Side-chain replacements in an antibody Fv against a Nocardia DUF3558 protein

The target is a DUF3558 domain-containing protein from Nocardia, and the sequence used here may be just one domain of it.

Target sequence: MPDDVITKIGFDPSTRKRGSDMIAEYSFLTCDFWNSNDETLQLDSGNISLDEDKQKYAGKFQSLSINGRDAIQVPQKTEADECAIDMRTKSGYFGVDIIVHTQGQLAGLKPCDHIVEAATALEPTIGKDN

Starting Fv: VH: DVQLQESGPSLVKPSQTLSLTCSVTGDAVIFQVWSWIRKFPGNRLEYMGYVNPYGKTFYNPSLKSRISITRDTSKNQYYLDLNSVTTEDTATYYCANHTGTYWGQGTLVTVSA VL: DIVLTQSPATLSVTPGNSVSLSCRASQSIDNDLHWYQQKSHESPRLLIKAADQLLSGIPSRFSGSGSGTDFTLSINSVETEDFGMYFCQQYYTLPPTFGGGTKLEIK

Backbone model:
Amino acid sequence: MPDDVITKIGFDPSTRKRGSDMIAEYSFLTCDFWNSNDETLQLDSGNISLDEDKQKYAGKFQSLSINGRDAIQVPQKTEADECAIDMRTKSGYFGVDIIVHTQGQLAGLKPCDHIVEAATALEPTIGKDN
Amino acid sequence: DVQLQESGPSLVKPSQTLSLTCSVTGDAVIFQVWSWIRKFPGNRLEYMGYVNPYGKTFYNPSLKSRISITRDTSKNQYYLDLNSVTTEDTATYYCANHTGTYWGQGTLVTVSA
Amino acid sequence: DIVLTQSPATLSVTPGNSVSLSCRASQSIDNDLHWYQQKSHESPRLLIKAADQLLSGIPSRFSGSGSGTDFTLSINSVETEDFGMYFCQQYYTLPPTFGGGTKLEIK
């Protein structure tokens, strides 16, 4: 992820933390960033299809388009103060998650308020043909 | 490399409005929550309030609705107005972000007849 | 409002010795506590967030511990630049509140 894109969506590139995870036969790559508003940005790349993701979150998502790319928005995806946008890719999805922690919550920040802007800025980094 | 700088008068008369400006420079995150904190003589700190990126404010009830915090994002500035001051409002005033990672140098404001 | 009581009010210490500073909350604040240092004629400097998370660039001789109502800032082998005021701040509820401070001074 280019540092200038991370900065433009309100997060600190110097806080970058990489990871990987396995859930059943699926694998996920993650990259986390923080900011001084007590928020975490998590970028994840998974090998489950967006259609499988829709089944997992049935009744909890709204469909949308990000720069013409098929996507879903999932409020409270895994945590109460989390909002996510998962964008379709050829190999699965690219997820953008925002988590608002205690000081951000007290400052009236809501995780879904900027998630579309963040996903819109990040979508070009996926690649046009992906 | 965010920098905050308070500006405004150092002396204000009782019953007047204390008005301060915080100027923000550097690679600041444009979605910051901006706050004002003051330190009284005797080292007591008081959180005065914040304004968030959506214009929502919080004001410490101890200020009895005398406080207003506003911002001008085109100038990268935010402001404190404290109405009807008394000598008890004499303090060093700091601008800071809500999480306390960036602070201005502070400005001493004396309220005196 | 949540009251934070810091003790002692003043700690006199010879450089090289270790100290602990106490902050006690009037109710549980989980781990929602900051520690600040403020030297003469300077702004507060955030040392520790979330009771025990050391900020980047802060020397490792600083550490925090505690949760609920009782919190401790520890300085292992105090250095001359460490003298000054130390404040705790809760951010569990609005308004955030500060302790009265502990002055760390040379013995």

The site brings together the target's Thr7 to Phe11, Ser36 to Asp38, and a largely helical region between Thr102 and His114. Antibody residues are marked HC (heavy chain) or LC (light chain), and unmarked residues belong to the target. Numbering is sequential along each chain. All structures and binding effects here are computed, not measured. Each mutant is made from, and compared with, the template, meaning the best design so far.

The first replacement is HC N52S. HC Asn52, in CDR-H2, hydrogen-bonds to the Ala107 backbone and rests against Leu109. The mutant underperforms badly in silico. The model cannot place it with confidence, so its contacts are unknown, though serine may be too short to reach that backbone.

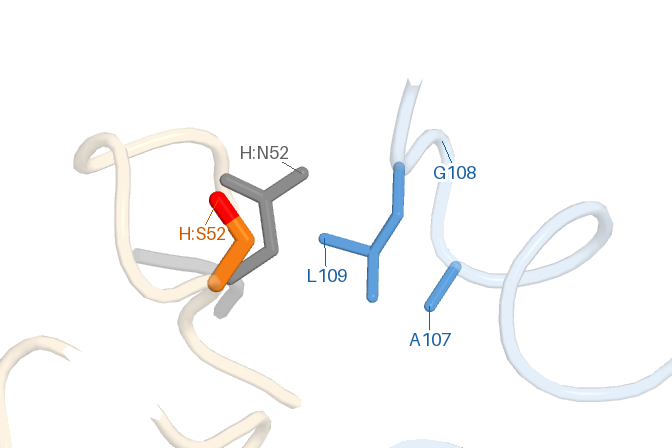
HC N52S beside Ala107, Gly108 and Leu109, with the old side chain in gray, the new one in orange and target residues in blue. Throughout, dashed lines are the polar contacts of just the one model drawn; the text counts only contacts that most of the models share.

In CDR-H3, HC H98F replaces a histidine that touches Gln103 and Ala107 and hydrogen-bonds to the Gln103 backbone. This mutant ranks higher and becomes the template. HC Phe98 gives up the bond but adds contact with Leu106, while HC Phe31 and HC Tyr50 lose some packing. A nonpolar ring probably suits the hydrophobic surface of Leu106 and Ala107.

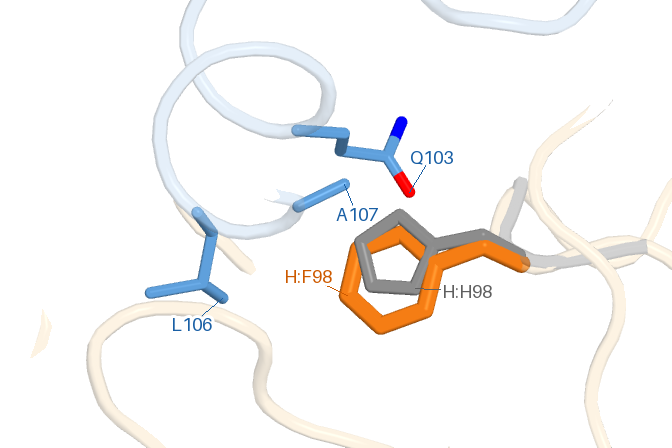
HC H98F with Gln103, Leu106 and Ala107.

HC Q32M alters a CDR-H1 glutamine that now only grazes Ser36 and Asn37. The replacement is predicted to be advantageous and is carried forward. Methionine touches them just as lightly, but HC Asp27 gains contact with Thr7, and HC Phe31 with Lys8 and Ile9. The benefit may be indirect, arising from how the loop settles.

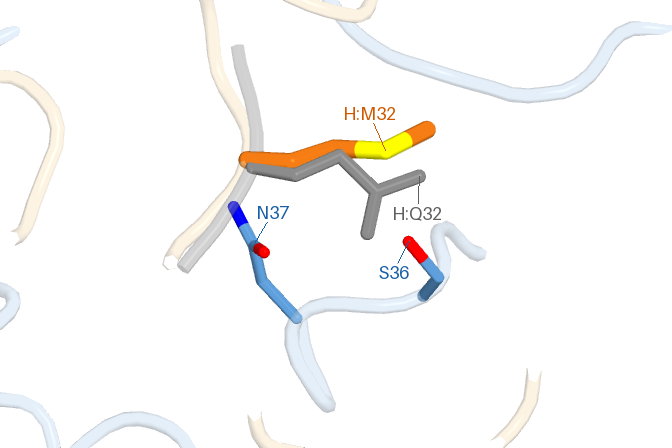
HC Q32M near Ser36 and Asn37.

HC D27R reverses the charge of the aspartate lying against Thr7. The ranking hardly moves, and the template stays. Arginine only brushes Ser36, and HC Phe31 and HC Tyr50 shed some contacts, apparently at little net cost.

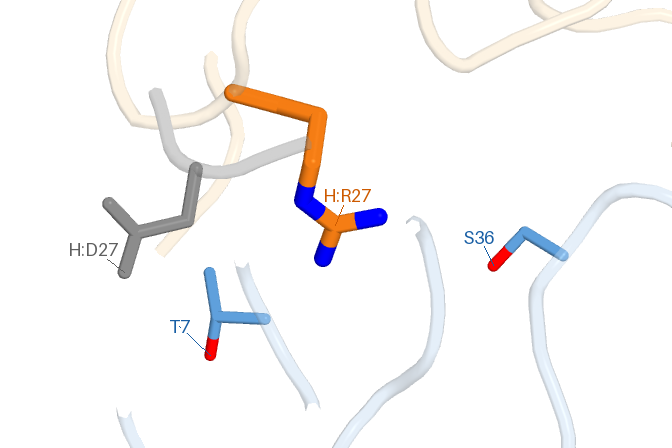
HC D27R with Thr7 and Ser36.

HC D27F puts an aromatic ring in place of the same Thr7 contact. It is predicted to be tolerated, without gain, and is not kept. Phenylalanine finds no lasting partner. With acidic, basic and aromatic residues ranking alike, this position seems to contribute little.

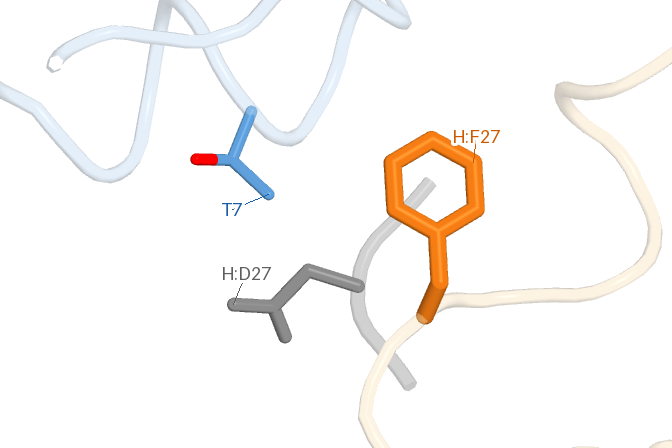
HC D27F near Thr7.

The next mutant pairs HC F98L with LC Y91E. HC Phe98 covers Gln103, Leu106 and Ala107, while LC Tyr91 lies against Thr102 and Gln103. By the model, the pair is less likely to bind. Leucine reaches Asn37 but leaves Leu106, and glutamate hydrogen-bonds to Gln103 but leaves Thr102. Lost ring packing or a partly buried charge could be responsible.

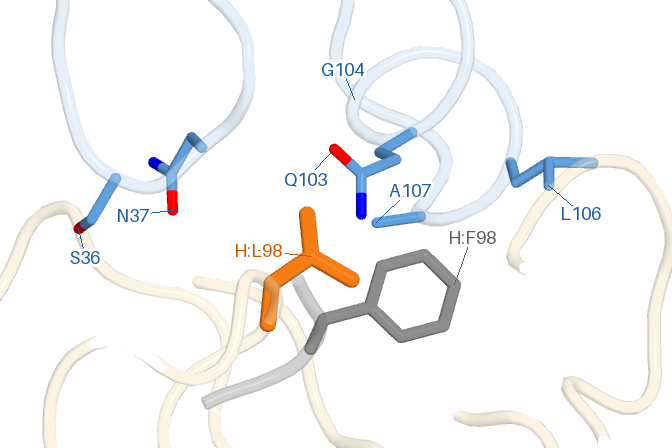
HC F98L among Asn37, Gln103, Leu106 and Ala107.

HC A28S comes together with LC P96L. The alanine touches Gly10, and the proline has no consistent target contact. This mutant outperforms the template in silico, and both replacements are kept. HC Ser28 retains Gly10 and adds a hydrogen bond to the Thr7 backbone, while LC Leu96 just grazes Leu106. The new bond is a plausible cause, but neither replacement is tested alone.

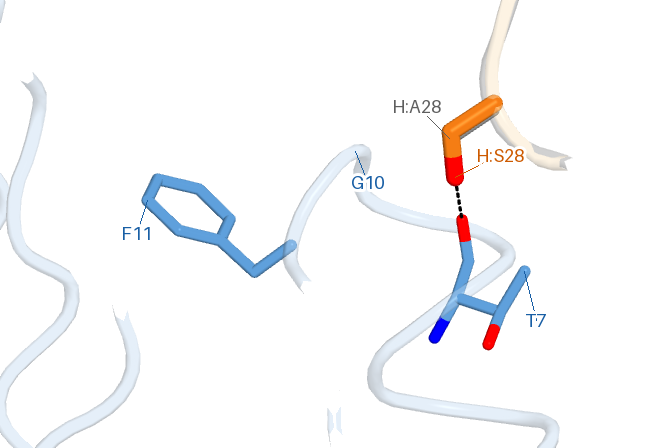
HC A28S with Thr7, Gly10 and Phe11.

HC N97F enlarges a CDR-H3 asparagine that makes only slight contact with Ser36. The predicted damage is severe. The ring does settle against Ser36, but HC Asp27 and HC Ser28 lose their hold on Thr7 and Gly10. Its bulk may displace neighboring CDR-H1.

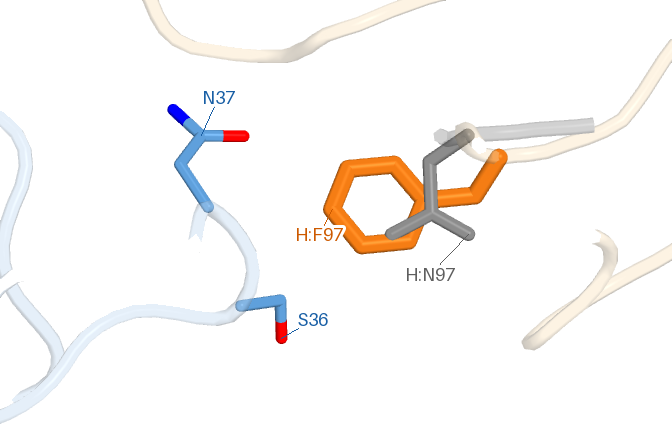
HC N97F near Ser36 and Asn37.

HC S28K and LC D32L replace the serine that engages Thr7 and Gly10 and an aspartate at the edge of Thr102. The combination ranks lower. LC Leu32 gains packing against Thr102, while HC Lys28 trades the serine's contacts for Asp12. Losing the backbone bond may outweigh both gains, although the two effects cannot be separated.

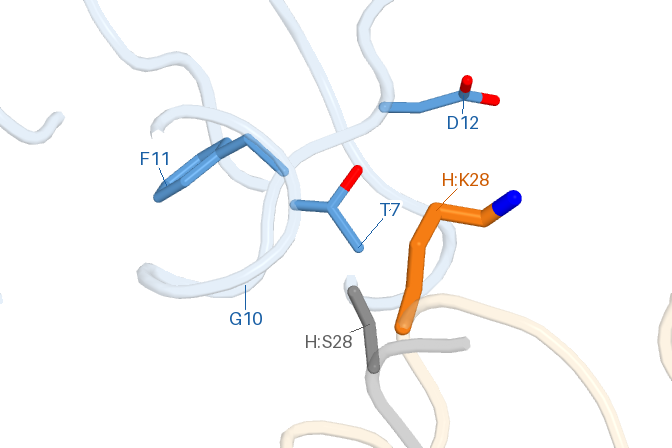
HC S28K with Thr7, Gly10, Phe11 and Asp12.

Another mutant combines HC S28G, removing the side chain at Thr7 and Gly10, with HC N97H, at the asparagine skimming Ser36. It underperforms in silico. Histidine hydrogen-bonds to Ser36 and Asn37, but glycine keeps only a faint touch on Thr7. The lost serine bond, a more flexible loop or the larger histidine could each contribute.

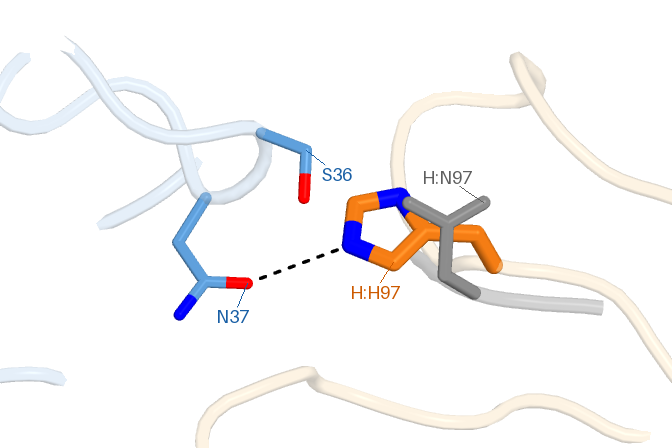
HC N97H with Ser36 and Asn37.

HC M32E is joined by LC T93W. The methionine lightly touches Ser36 and Asn37, as the threonine does Leu106. The model finds this mutant much less likely to bind. Glutamate hydrogen-bonds to Ser36, tryptophan remains peripheral, and HC Ser28 slips off Gly10. These contacts do not explain so large a drop, though stripping water from a new charge may be costly.

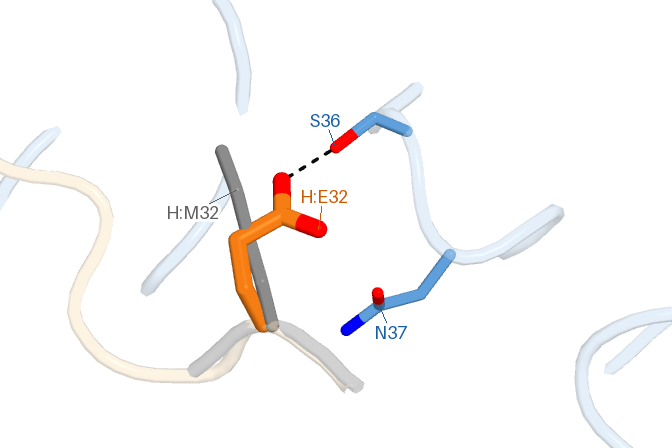
HC M32E near Ser36 and Asn37.

LC Y91F removes the hydroxyl from the tyrosine against Thr102 and Gln103. The mutant ranks level with the template, which is retained. Phenylalanine makes the same contacts, so the hydroxyl appears dispensable.

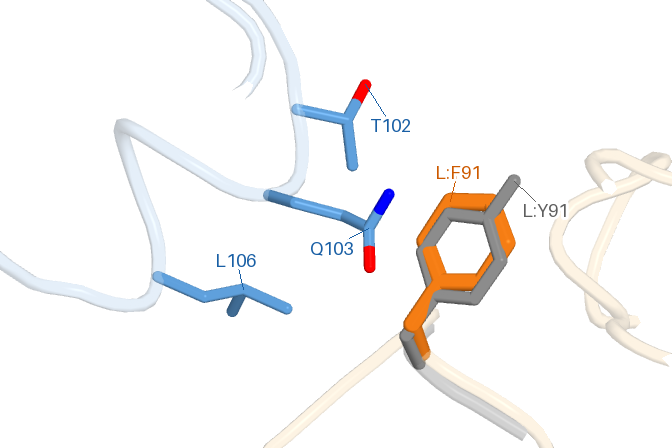
LC Y91F with Thr102, Gln103 and Leu106.

HC V33T swaps a methyl for a hydroxyl on the valine contacting Ala107 and Leu109. This is predicted to be damaging. HC Thr33 forms a backbone hydrogen bond to Asn37 but loses Leu109, and HC Lys56 leaves Gly108. Since the shapes are similar, polarity is the likely problem on this hydrophobic patch.

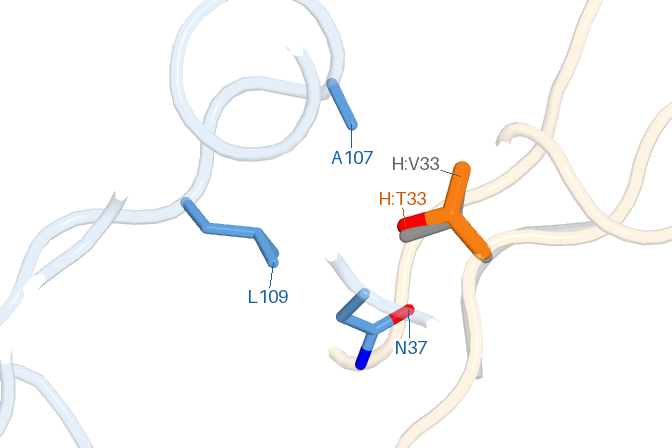
HC V33T with Asn37, Ala107 and Leu109.

HC Y50S shortens a CDR-H2 tyrosine that lies over Leu106 and Ala107 and hydrogen-bonds to their backbone. The mutant ranks lower. Serine makes no sustained target contact, presumably because its hydroxyl cannot reach that far without the ring.

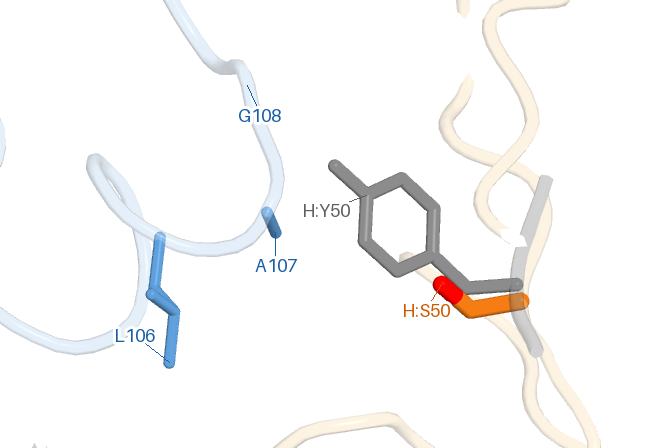
HC Y50S near Leu106, Ala107 and Gly108.

HC N52I replaces the asparagine that, in this template, bonds to the backbone of both Ala107 and Gly108 and touches Leu109. It underperforms in silico. Isoleucine keeps Leu109 but cannot make those bonds, and HC Asp27 and HC Ser28 lose their contacts too. Taken with the serine mutant, this suggests that the position needs both reach and a polar tip.

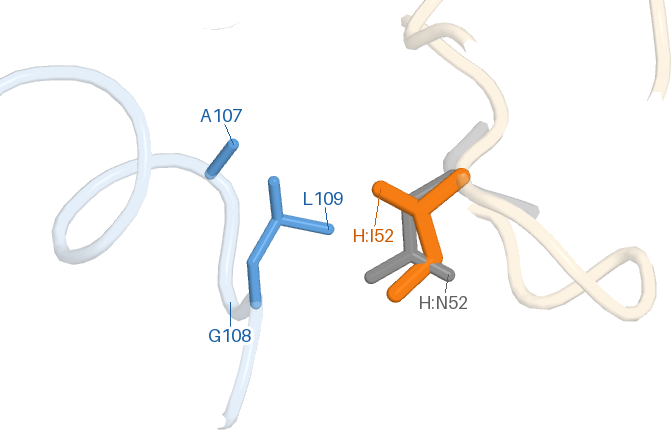
HC N52I with Ala107, Gly108 and Leu109.

HC Y54D and HC N97T alter the tyrosine against Leu109 and Asp113 and the asparagine beside Ser36. Together they rank far lower. HC Thr97 contacts Ser36, while HC Asp54 abandons the ring's packing and brings a negative charge close to Asp113. Repulsion is a likely contributor, but the threonine may share the blame.

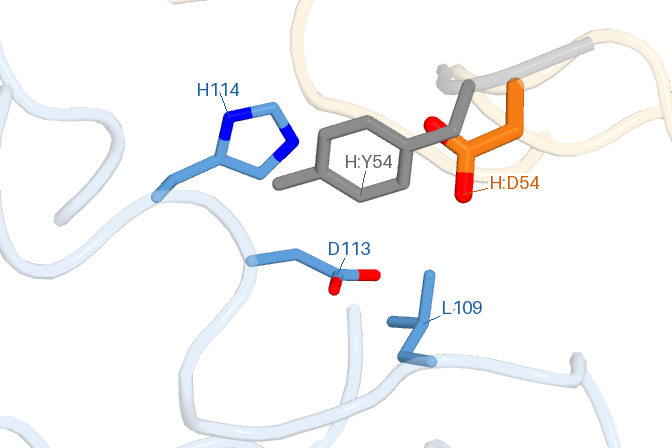
HC Y54D with Leu109, Asp113 and His114.

LC Y91L exchanges the ring against Thr102 and Gln103 for an aliphatic side chain. It is predicted to be neutral and is not adopted. Leucine keeps only Gln103, and LC His34 loses its hydrogen bond to that residue. Modest nonpolar packing appears to be enough here.

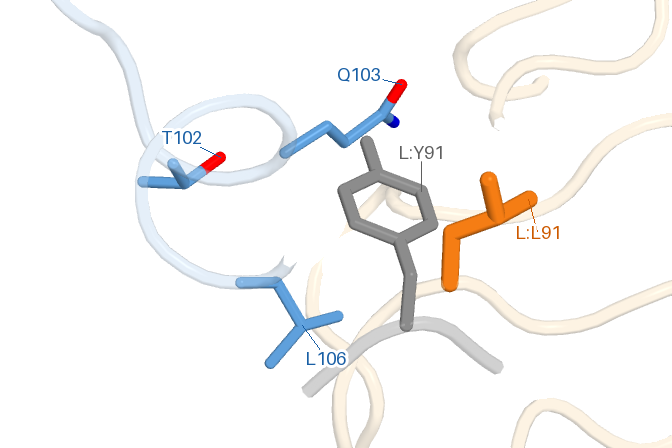
LC Y91L with Thr102, Gln103 and Leu106.

The best design carries HC A28S, HC Q32M, HC H98F and LC P96L. It ranks far higher than the starting Fv, and its interface is modelled with confidence.

Final Fv: VH: DVQLQESGPSLVKPSQTLSLTCSVTGDSVIFMVWSWIRKFPGNRLEYMGYVNPYGKTFYNPSLKSRISITRDTSKNQYYLDLNSVTTEDTATYYCANFTGTYWGQGTLVTVSA VL: DIVLTQSPATLSVTPGNSVSLSCRASQSIDNDLHWYQQKSHESPRLLIKAADQLLSGIPSRFSGSGSGTDFTLSINSVETEDFGMYFCQQYYTLPLTFGGGTKLEIK

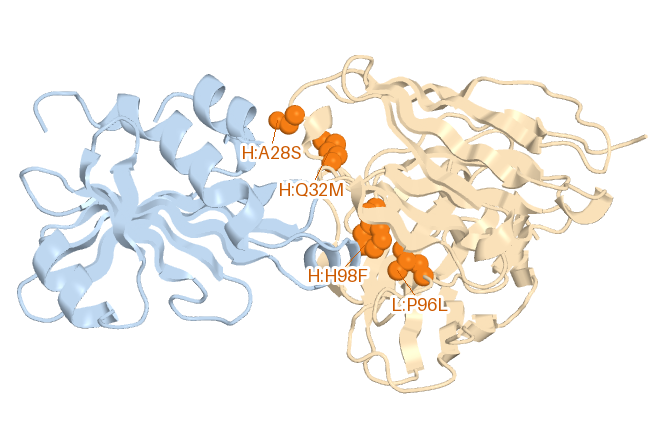
The final complex, with the target in pale blue, the antibody in pale orange and the replaced side chains as orange spheres.

The predictions favor a binder that covers Leu106, Ala107 and Leu109 with nonpolar surface while hydrogen-bonding to the backbone there. Phenylalanine at HC 98 and valine at HC 33 supply packing, and tyrosine at HC 50 and asparagine at HC 52 add the bonds. HC Tyr54 extends the cover to Asp113, where a nearby acidic side chain looks best avoided.

Toward Thr7 and Gly10, the favored design has a small hydrogen-bonding serine at HC 28, supported by methionine at HC 32, along with leucine at LC 96. HC Phe31 and HC Thr99 also contact the target, although neither is varied. HC 27 is permissive, and LC 91 accepts tyrosine, phenylalanine or leucine. The model disfavors bulk at HC 97, a polar group at HC 33, and serine at HC 50 or HC 52. Extra hydrogen bonds around Ser36 and Asn37 appear in several lower-ranking mutants, so they are a poor reason to give up the contacts above.